A binder for this helix-turn-helix transcriptional regulator from Actinomycetota faces a mixed chemical problem. The site combines oily side chains, which favor shelter from water, with lysines and small polar groups, which need water or a polar partner.

Target sequence: MTENINKTADFFKALSDPTRIKILKLLLSGKNLCVGMIALQLNITQSAVSQQLKILKATGMVEGTKAGFNMHYRVKEDVFKKYGINISKIL

Starting binder, an 86-residue miniprotein: HKKEEKIEELKEEVNIFKEFFEFFLKFAKEYHDGNSEEFREVFKELVKTFLEVFKELLKKSKEDEDLKEIRKELKEILKEMKRLAE

Every structure and binding outcome here is a prediction from modelling, with nothing measured. Each trial mutates the best binder so far, called the parent sequence, and is compared with it. Mutations always refer to the binder.

Problem: Binder F23 touches target G84, I85 and I90, F24 touches target F12, and E45 pairs with target K13. Do F23Y, F24M and E45R together damage the predicted interface?

Solution: No, predicted binding holds, and the parent sequence stays. Y23 trades target I90 for F12, M24 still meets F12, and R45 loses the salt bridge. That bridge may be dispensable, though the effects could offset one another.

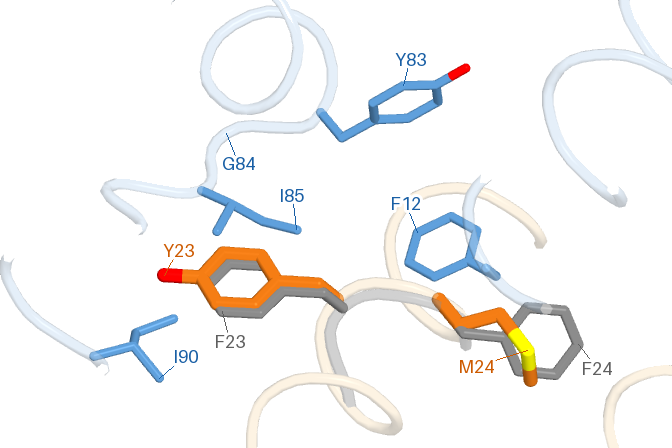
F23Y and F24M near target F12, G84, I85 and I90, with old side chains gray, new ones orange and target residues blue. In every panel, a dashed line is a polar contact in that particular model; the text goes by what most predictions agree on, which may be fewer bonds.

Problem: Binder F20, in the first helix, lies against target L15, I21, I87 and I90. Which way does predicted binding move with F20V?

Solution: Downward, so the mutation is dropped. V20 reaches only L15, and although binder I16 picks up target I21, valine is probably too short for this oily patch.

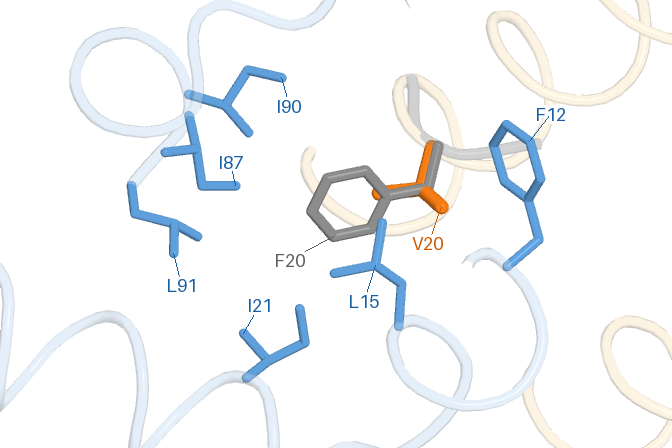
F20V amid target L15, I21, I87 and I90.

Problem: Binder T49, in the second helix, grazes target S16. Does T49S improve or worsen modelled binding?

Solution: It improves it, and T49S enters the parent sequence. S49 only brushes target K13 and S16, while binder V53 gains target P18. Losing a methyl group may let the helix settle, but these light contacts do not fully explain the gain.

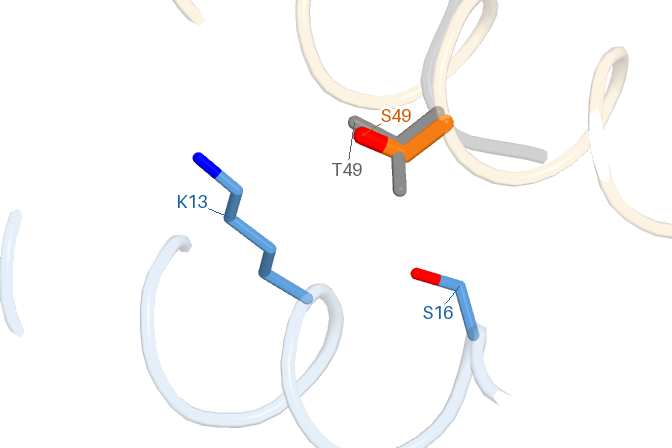
T49S beside target K13 and S16.

Problem: Binder I16 rests on target I90 and L91. True or false: with I16V, predicted binding falls below that of the parent sequence.

Solution: False; it is about equal, and I16 stays. Valine keeps both partners, so the extra carbon seems unnecessary. Elsewhere, binder E38 lets go of target T2 without evident cost.

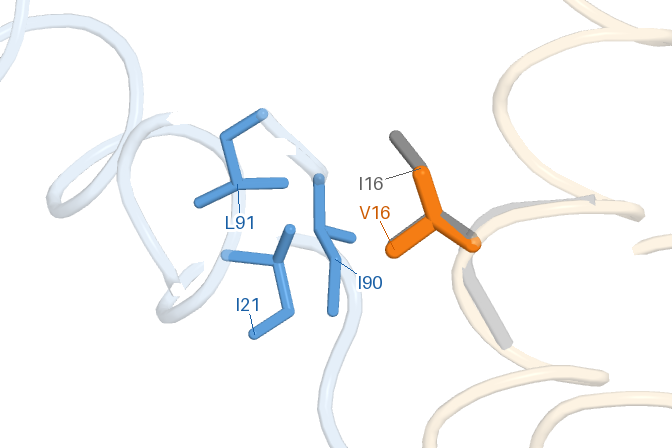
I16V near target I21, I90 and L91.

Problem: Binder V42 sits against target I5. Is V42N predicted to strengthen or weaken binding?

Solution: To weaken it greatly, and it is discarded. N42 touches target I5 and A9 and hydrogen-bonds to N6, while binder E38 moves its hydrogen bond from target T2 to N6. The new bonds probably cannot repay the cost of pressing an amide against nonpolar groups.

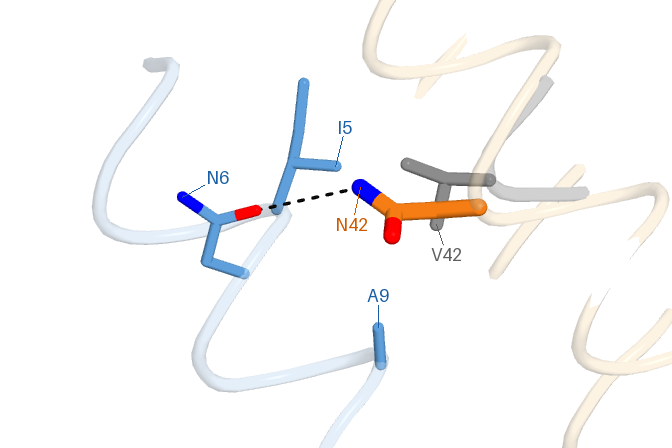
V42N beside target I5, N6 and A9.

Problem: Binder F17 covers target S16, D17, P18 and I21. What does F17S do to predicted affinity?

Solution: It reduces it sharply, so F17 stays. Serine makes no lasting contact, and other links go too, including the salt bridge from binder E45 to target K13. A small polar group likely leaves this surface uncovered.

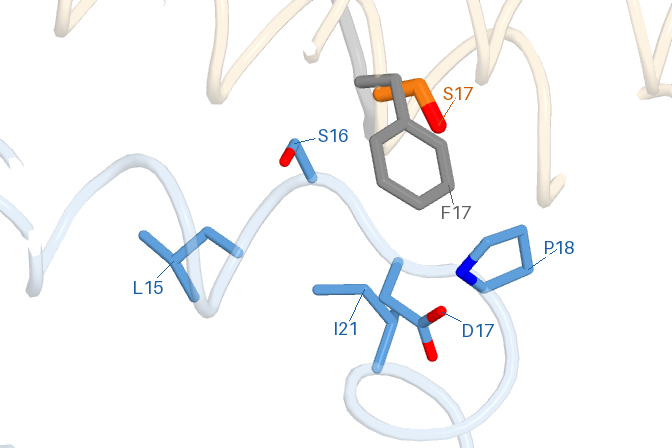
F17S facing target S16, D17, P18 and I21.

Problem: Binder F23 now meets target F12, I85 and I90. Does F23W harm the modelled interface?

Solution: Yes, predicted binding suffers badly, and the mutation is set aside. W23 keeps F12 and I85 but misses I90, while binder F27 loses target T8 and binder E38 loses target T2. The larger ring may wedge the surfaces apart.

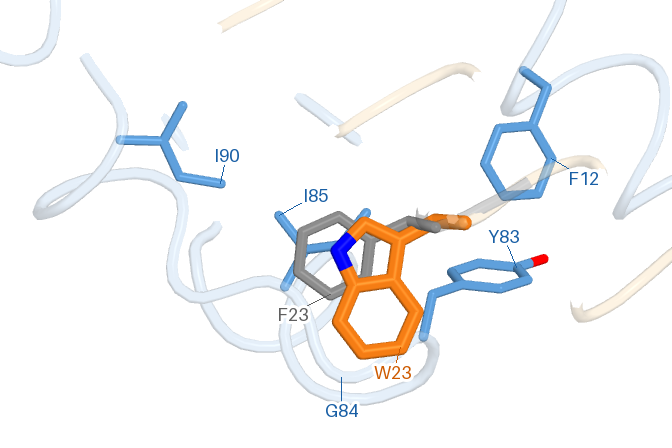
F23W among target F12, I85 and I90.

Problem: Return to binder F20 and its target partners L15, I21, I87 and I90. Where does F20Y take predicted binding?

Solution: Steeply downward, and the parent sequence is unchanged. The variant cannot be placed reliably on the target, so its contacts are unknown. Plausibly, this oily patch offers neither room nor a partner for a hydroxyl.

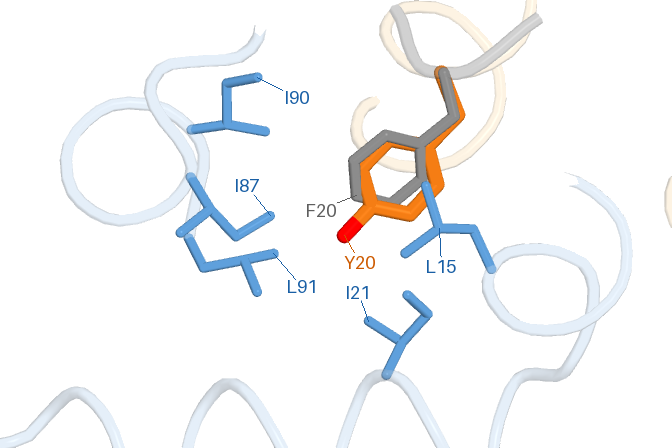
F20Y with target L15, I21, I87 and I90.

Problem: Binder F17 spans target S16 through P18 and I21, F20 occupies the patch around target L15, and V53 touches target S16 and P18. Do F17L, F20I and V53G together improve or worsen predicted binding?

Solution: They improve it, and all three join the parent sequence. L17 touches target S16, I20 holds L15 and I21, and G53 barely reaches S16 and P18. Binder I16, E19 and F50 gain target I21, I90 and F12 respectively, though binder F23 loses F12. Smaller side chains may allow a closer fit, but no single mutation can take the credit.

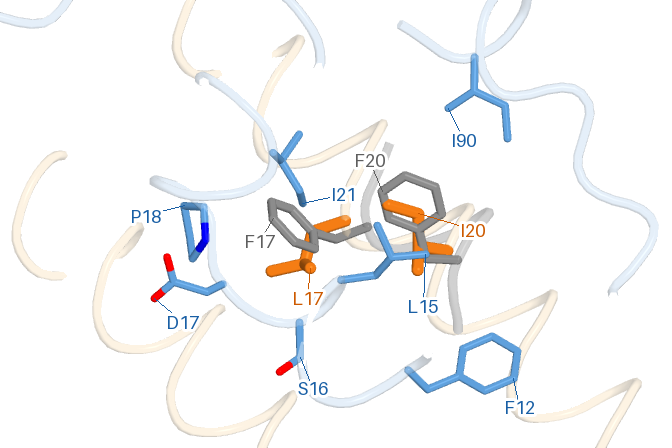
F20I and F17L near target L15, S16, P18 and I21.

Problem: Binder I20 contacts target L15 and I21. True or false: I20T is expected to bind less well than the parent sequence.

Solution: True, by a wide margin, so I20 remains. T20 retains only L15, and a new salt bridge from binder E13 to target K22 brings no rescue. Threonine is branched like isoleucine, but its shorter reach and hydroxyl probably suit this patch poorly.

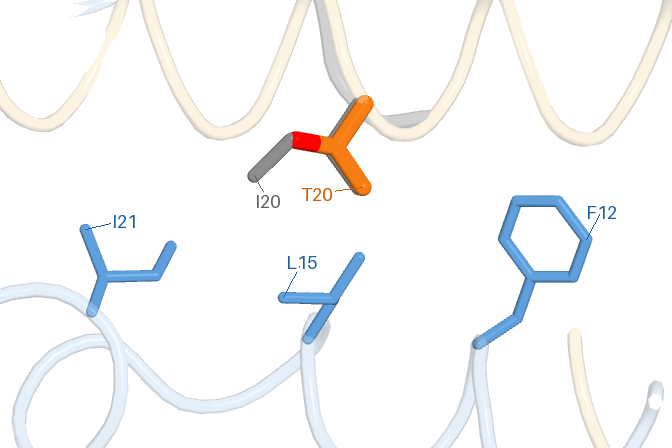
I20T beside target F12, L15 and I21.

Problem: Binder E45 forms a salt bridge with target K13. Should we expect E45D to strengthen or weaken binding?

Solution: Neither; predicted binding is about the same, and E45 stays. Aspartate still reaches the lysine, suggesting that this flexible partner accommodates either length of acid.

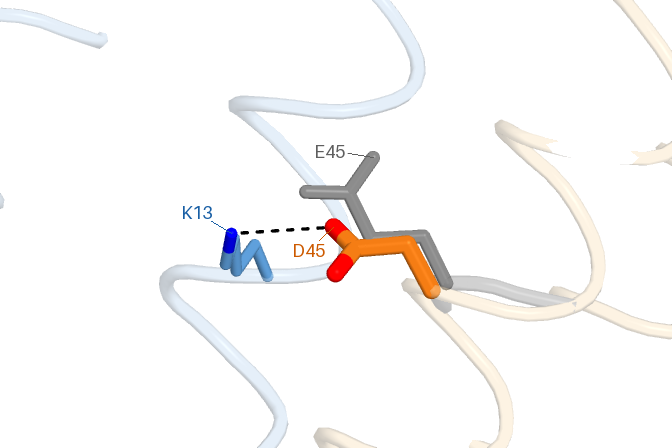
E45D opposite target K13.

Problem: Binder E12 pairs with target K25, F23 touches target G84, I85 and I90, and E80, in the third helix, has no steady partner. What do E12F, F23V and E80K do to computed affinity?

Solution: They leave it about level and are not adopted. Binder F12 lies against target K25 and L91, V23 meets target F12 and I85, and K80 stays clear. Nonpolar contact may replace the lost salt bridge, and position 23 apparently can manage without a ring in this combination.

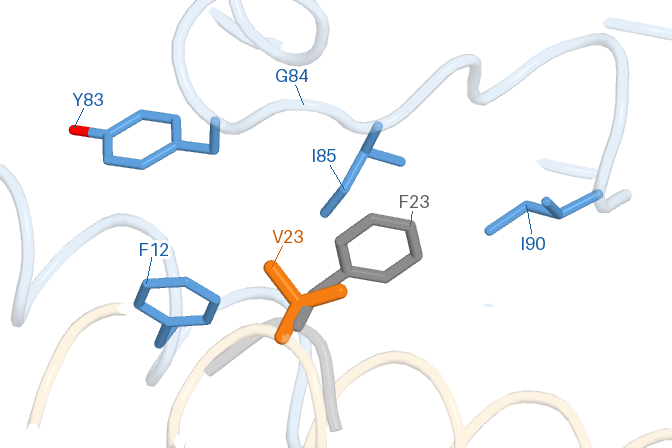
F23V near target F12, G84, I85 and I90.

Problem: Binder I16 touches target I21 and L91, I20 touches target L15 and I21, and S49 skims target K13 and S16. Do I16S, I20A and S49W damage the predicted interface?

Solution: Yes, severely, and all are discarded. No trustworthy arrangement of the complex emerges. Trimming both isoleucines could hollow out the oily contact, and tryptophan could crowd position 49, but we cannot separate these effects.

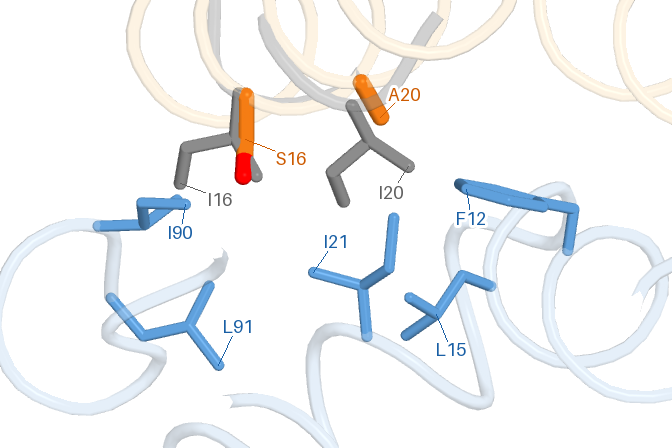
I20A and I16S, laid onto the earlier design's pose, near target L15, I21, I90 and L91.

Problem: Binder E19 leans on target I90. In which direction does E19A move predicted binding?

Solution: It stays flat, and E19 is kept. Alanine loses the contact, and binder E56 loses its hydrogen bond to target T19, so neither interaction seems essential.

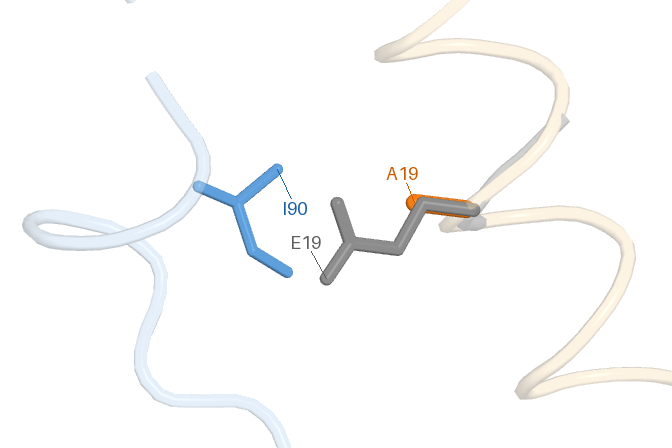
E19A beside target I90.

Problem: Binder V14 has no regular target partner, L17 touches target S16, and I20 meets target L15 and I21. Do V14I, L17Y and I20L make modelled binding better or worse?

Solution: Worse, so none is kept. I14 remains out of contact, while Y17 hydrogen-bonds to the backbone of target S16 and reaches P18. However, L20 loses target L15, and binder I16 loses target I21. Poorer nonpolar packing may outweigh the new bond, though the cause is not isolated.

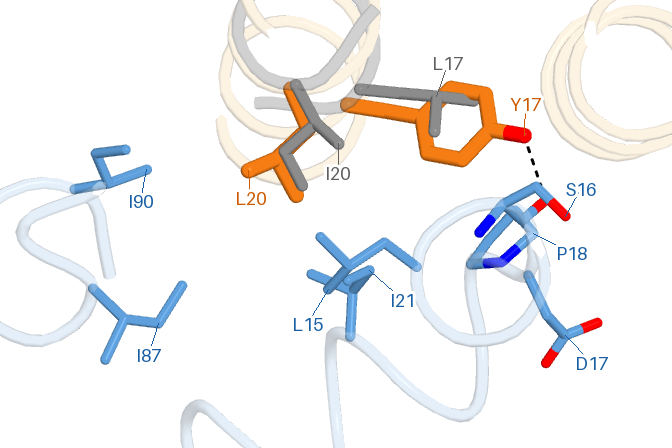
L17Y and I20L near target L15, S16, P18 and I21.

Problem: Binder E12 pairs with target K25, E19 touches target I90, and G53 lies just off target S16 and P18. True or false: E12S, E19Q and G53S together lower predicted binding.

Solution: True, and the parent sequence stands. S12 hydrogen-bonds to K25, Q19 only grazes I90, and S53 bonds to the backbone of S16 and touches P18. Other polar links form, but binder E56 loses target P18 and T19. Serine at 53 may displace its helix, although the contacts leave the cause uncertain.

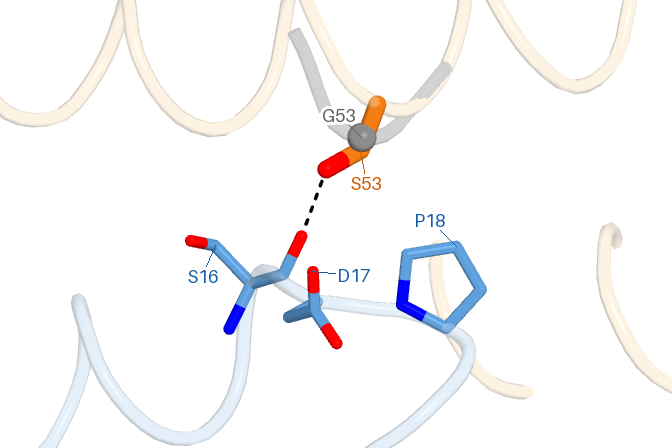
G53S near target S16, D17 and P18.

Problem: Binder E12 pairs with target K25, while F39 and V42 both touch target I5. Are E12F, F39E and V42K predicted to strengthen or weaken binding?

Solution: To weaken it, so they are dropped. Binder F12 again meets target K25 and L91, E39 stays on I5, and K42 shifts to A9. Since E12F appeared in a neutral trial, suspicion falls on the charges placed around nonpolar I5.

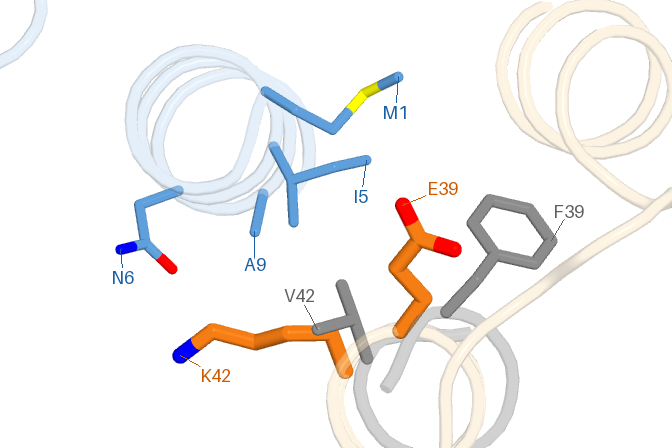
V42K and F39E near target I5, N6 and A9.

Problem: Binder E13 skims target P18 and K22, F23 touches target G84, I85 and I90, and Y31 grazes target M1. What happens to predicted affinity with E13N, F23S and Y31M?

Solution: It falls, and these are not carried forward. N13 brushes K22 and M31 gains target I5 and T8, but S23 keeps only I85, and binder F39 loses I5. Lost nonpolar cover at 23 is a plausible cause, though untested alone.

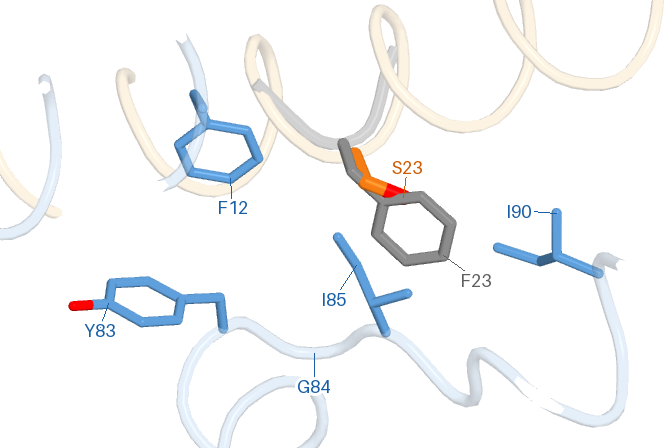
F23S near target G84, I85 and I90.

The best design overall carries F17L, F20I, T49S and V53G. It has a confidently modelled interface and is predicted to bind far better than the starting binder.

Final sequence: HKKEEKIEELKEEVNILKEIFEFFLKFAKEYHDGNSEEFREVFKELVKSFLEGFKELLKKSKEDEDLKEIRKELKEILKEMKRLAE

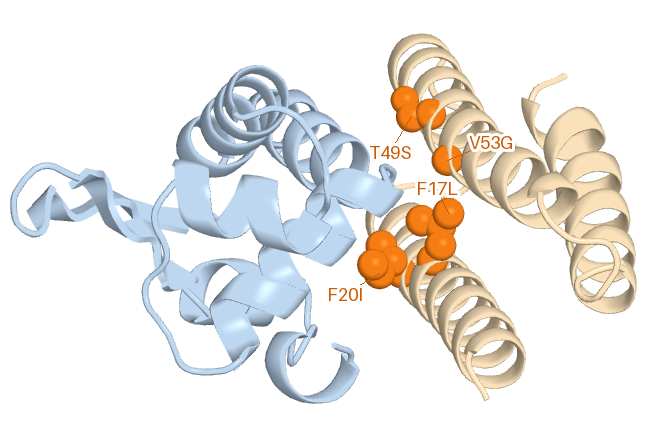
The final complex, with the target pale blue, the binder pale orange and the side chains that differ from the start as orange spheres.

What does this target want? The predictions favor a well-fitted nonpolar face. Binder position 20 does best with a hydrocarbon side chain reaching both target L15 and I21, supported by isoleucine or valine at 16 and leucine or phenylalanine at 17. Position 23 takes phenylalanine, or tyrosine or valine in the combinations tried, near target I85. Binder F24, F27, L46 and F50 surround target F12, while F39 and V42 cover target I5. Small residues at 49 and 53 accompany the predicted gains near target S16 and P18.

The salt bridges from binder E12 and E45 to target K25 and K13 appear more negotiable. The predictions argue against hydroxyls or short side chains at 20, serine at 17, tryptophan at 23, and polar or charged groups at 42. In these models, an added hydrogen bond is a poor trade for well-fitted nonpolar contact.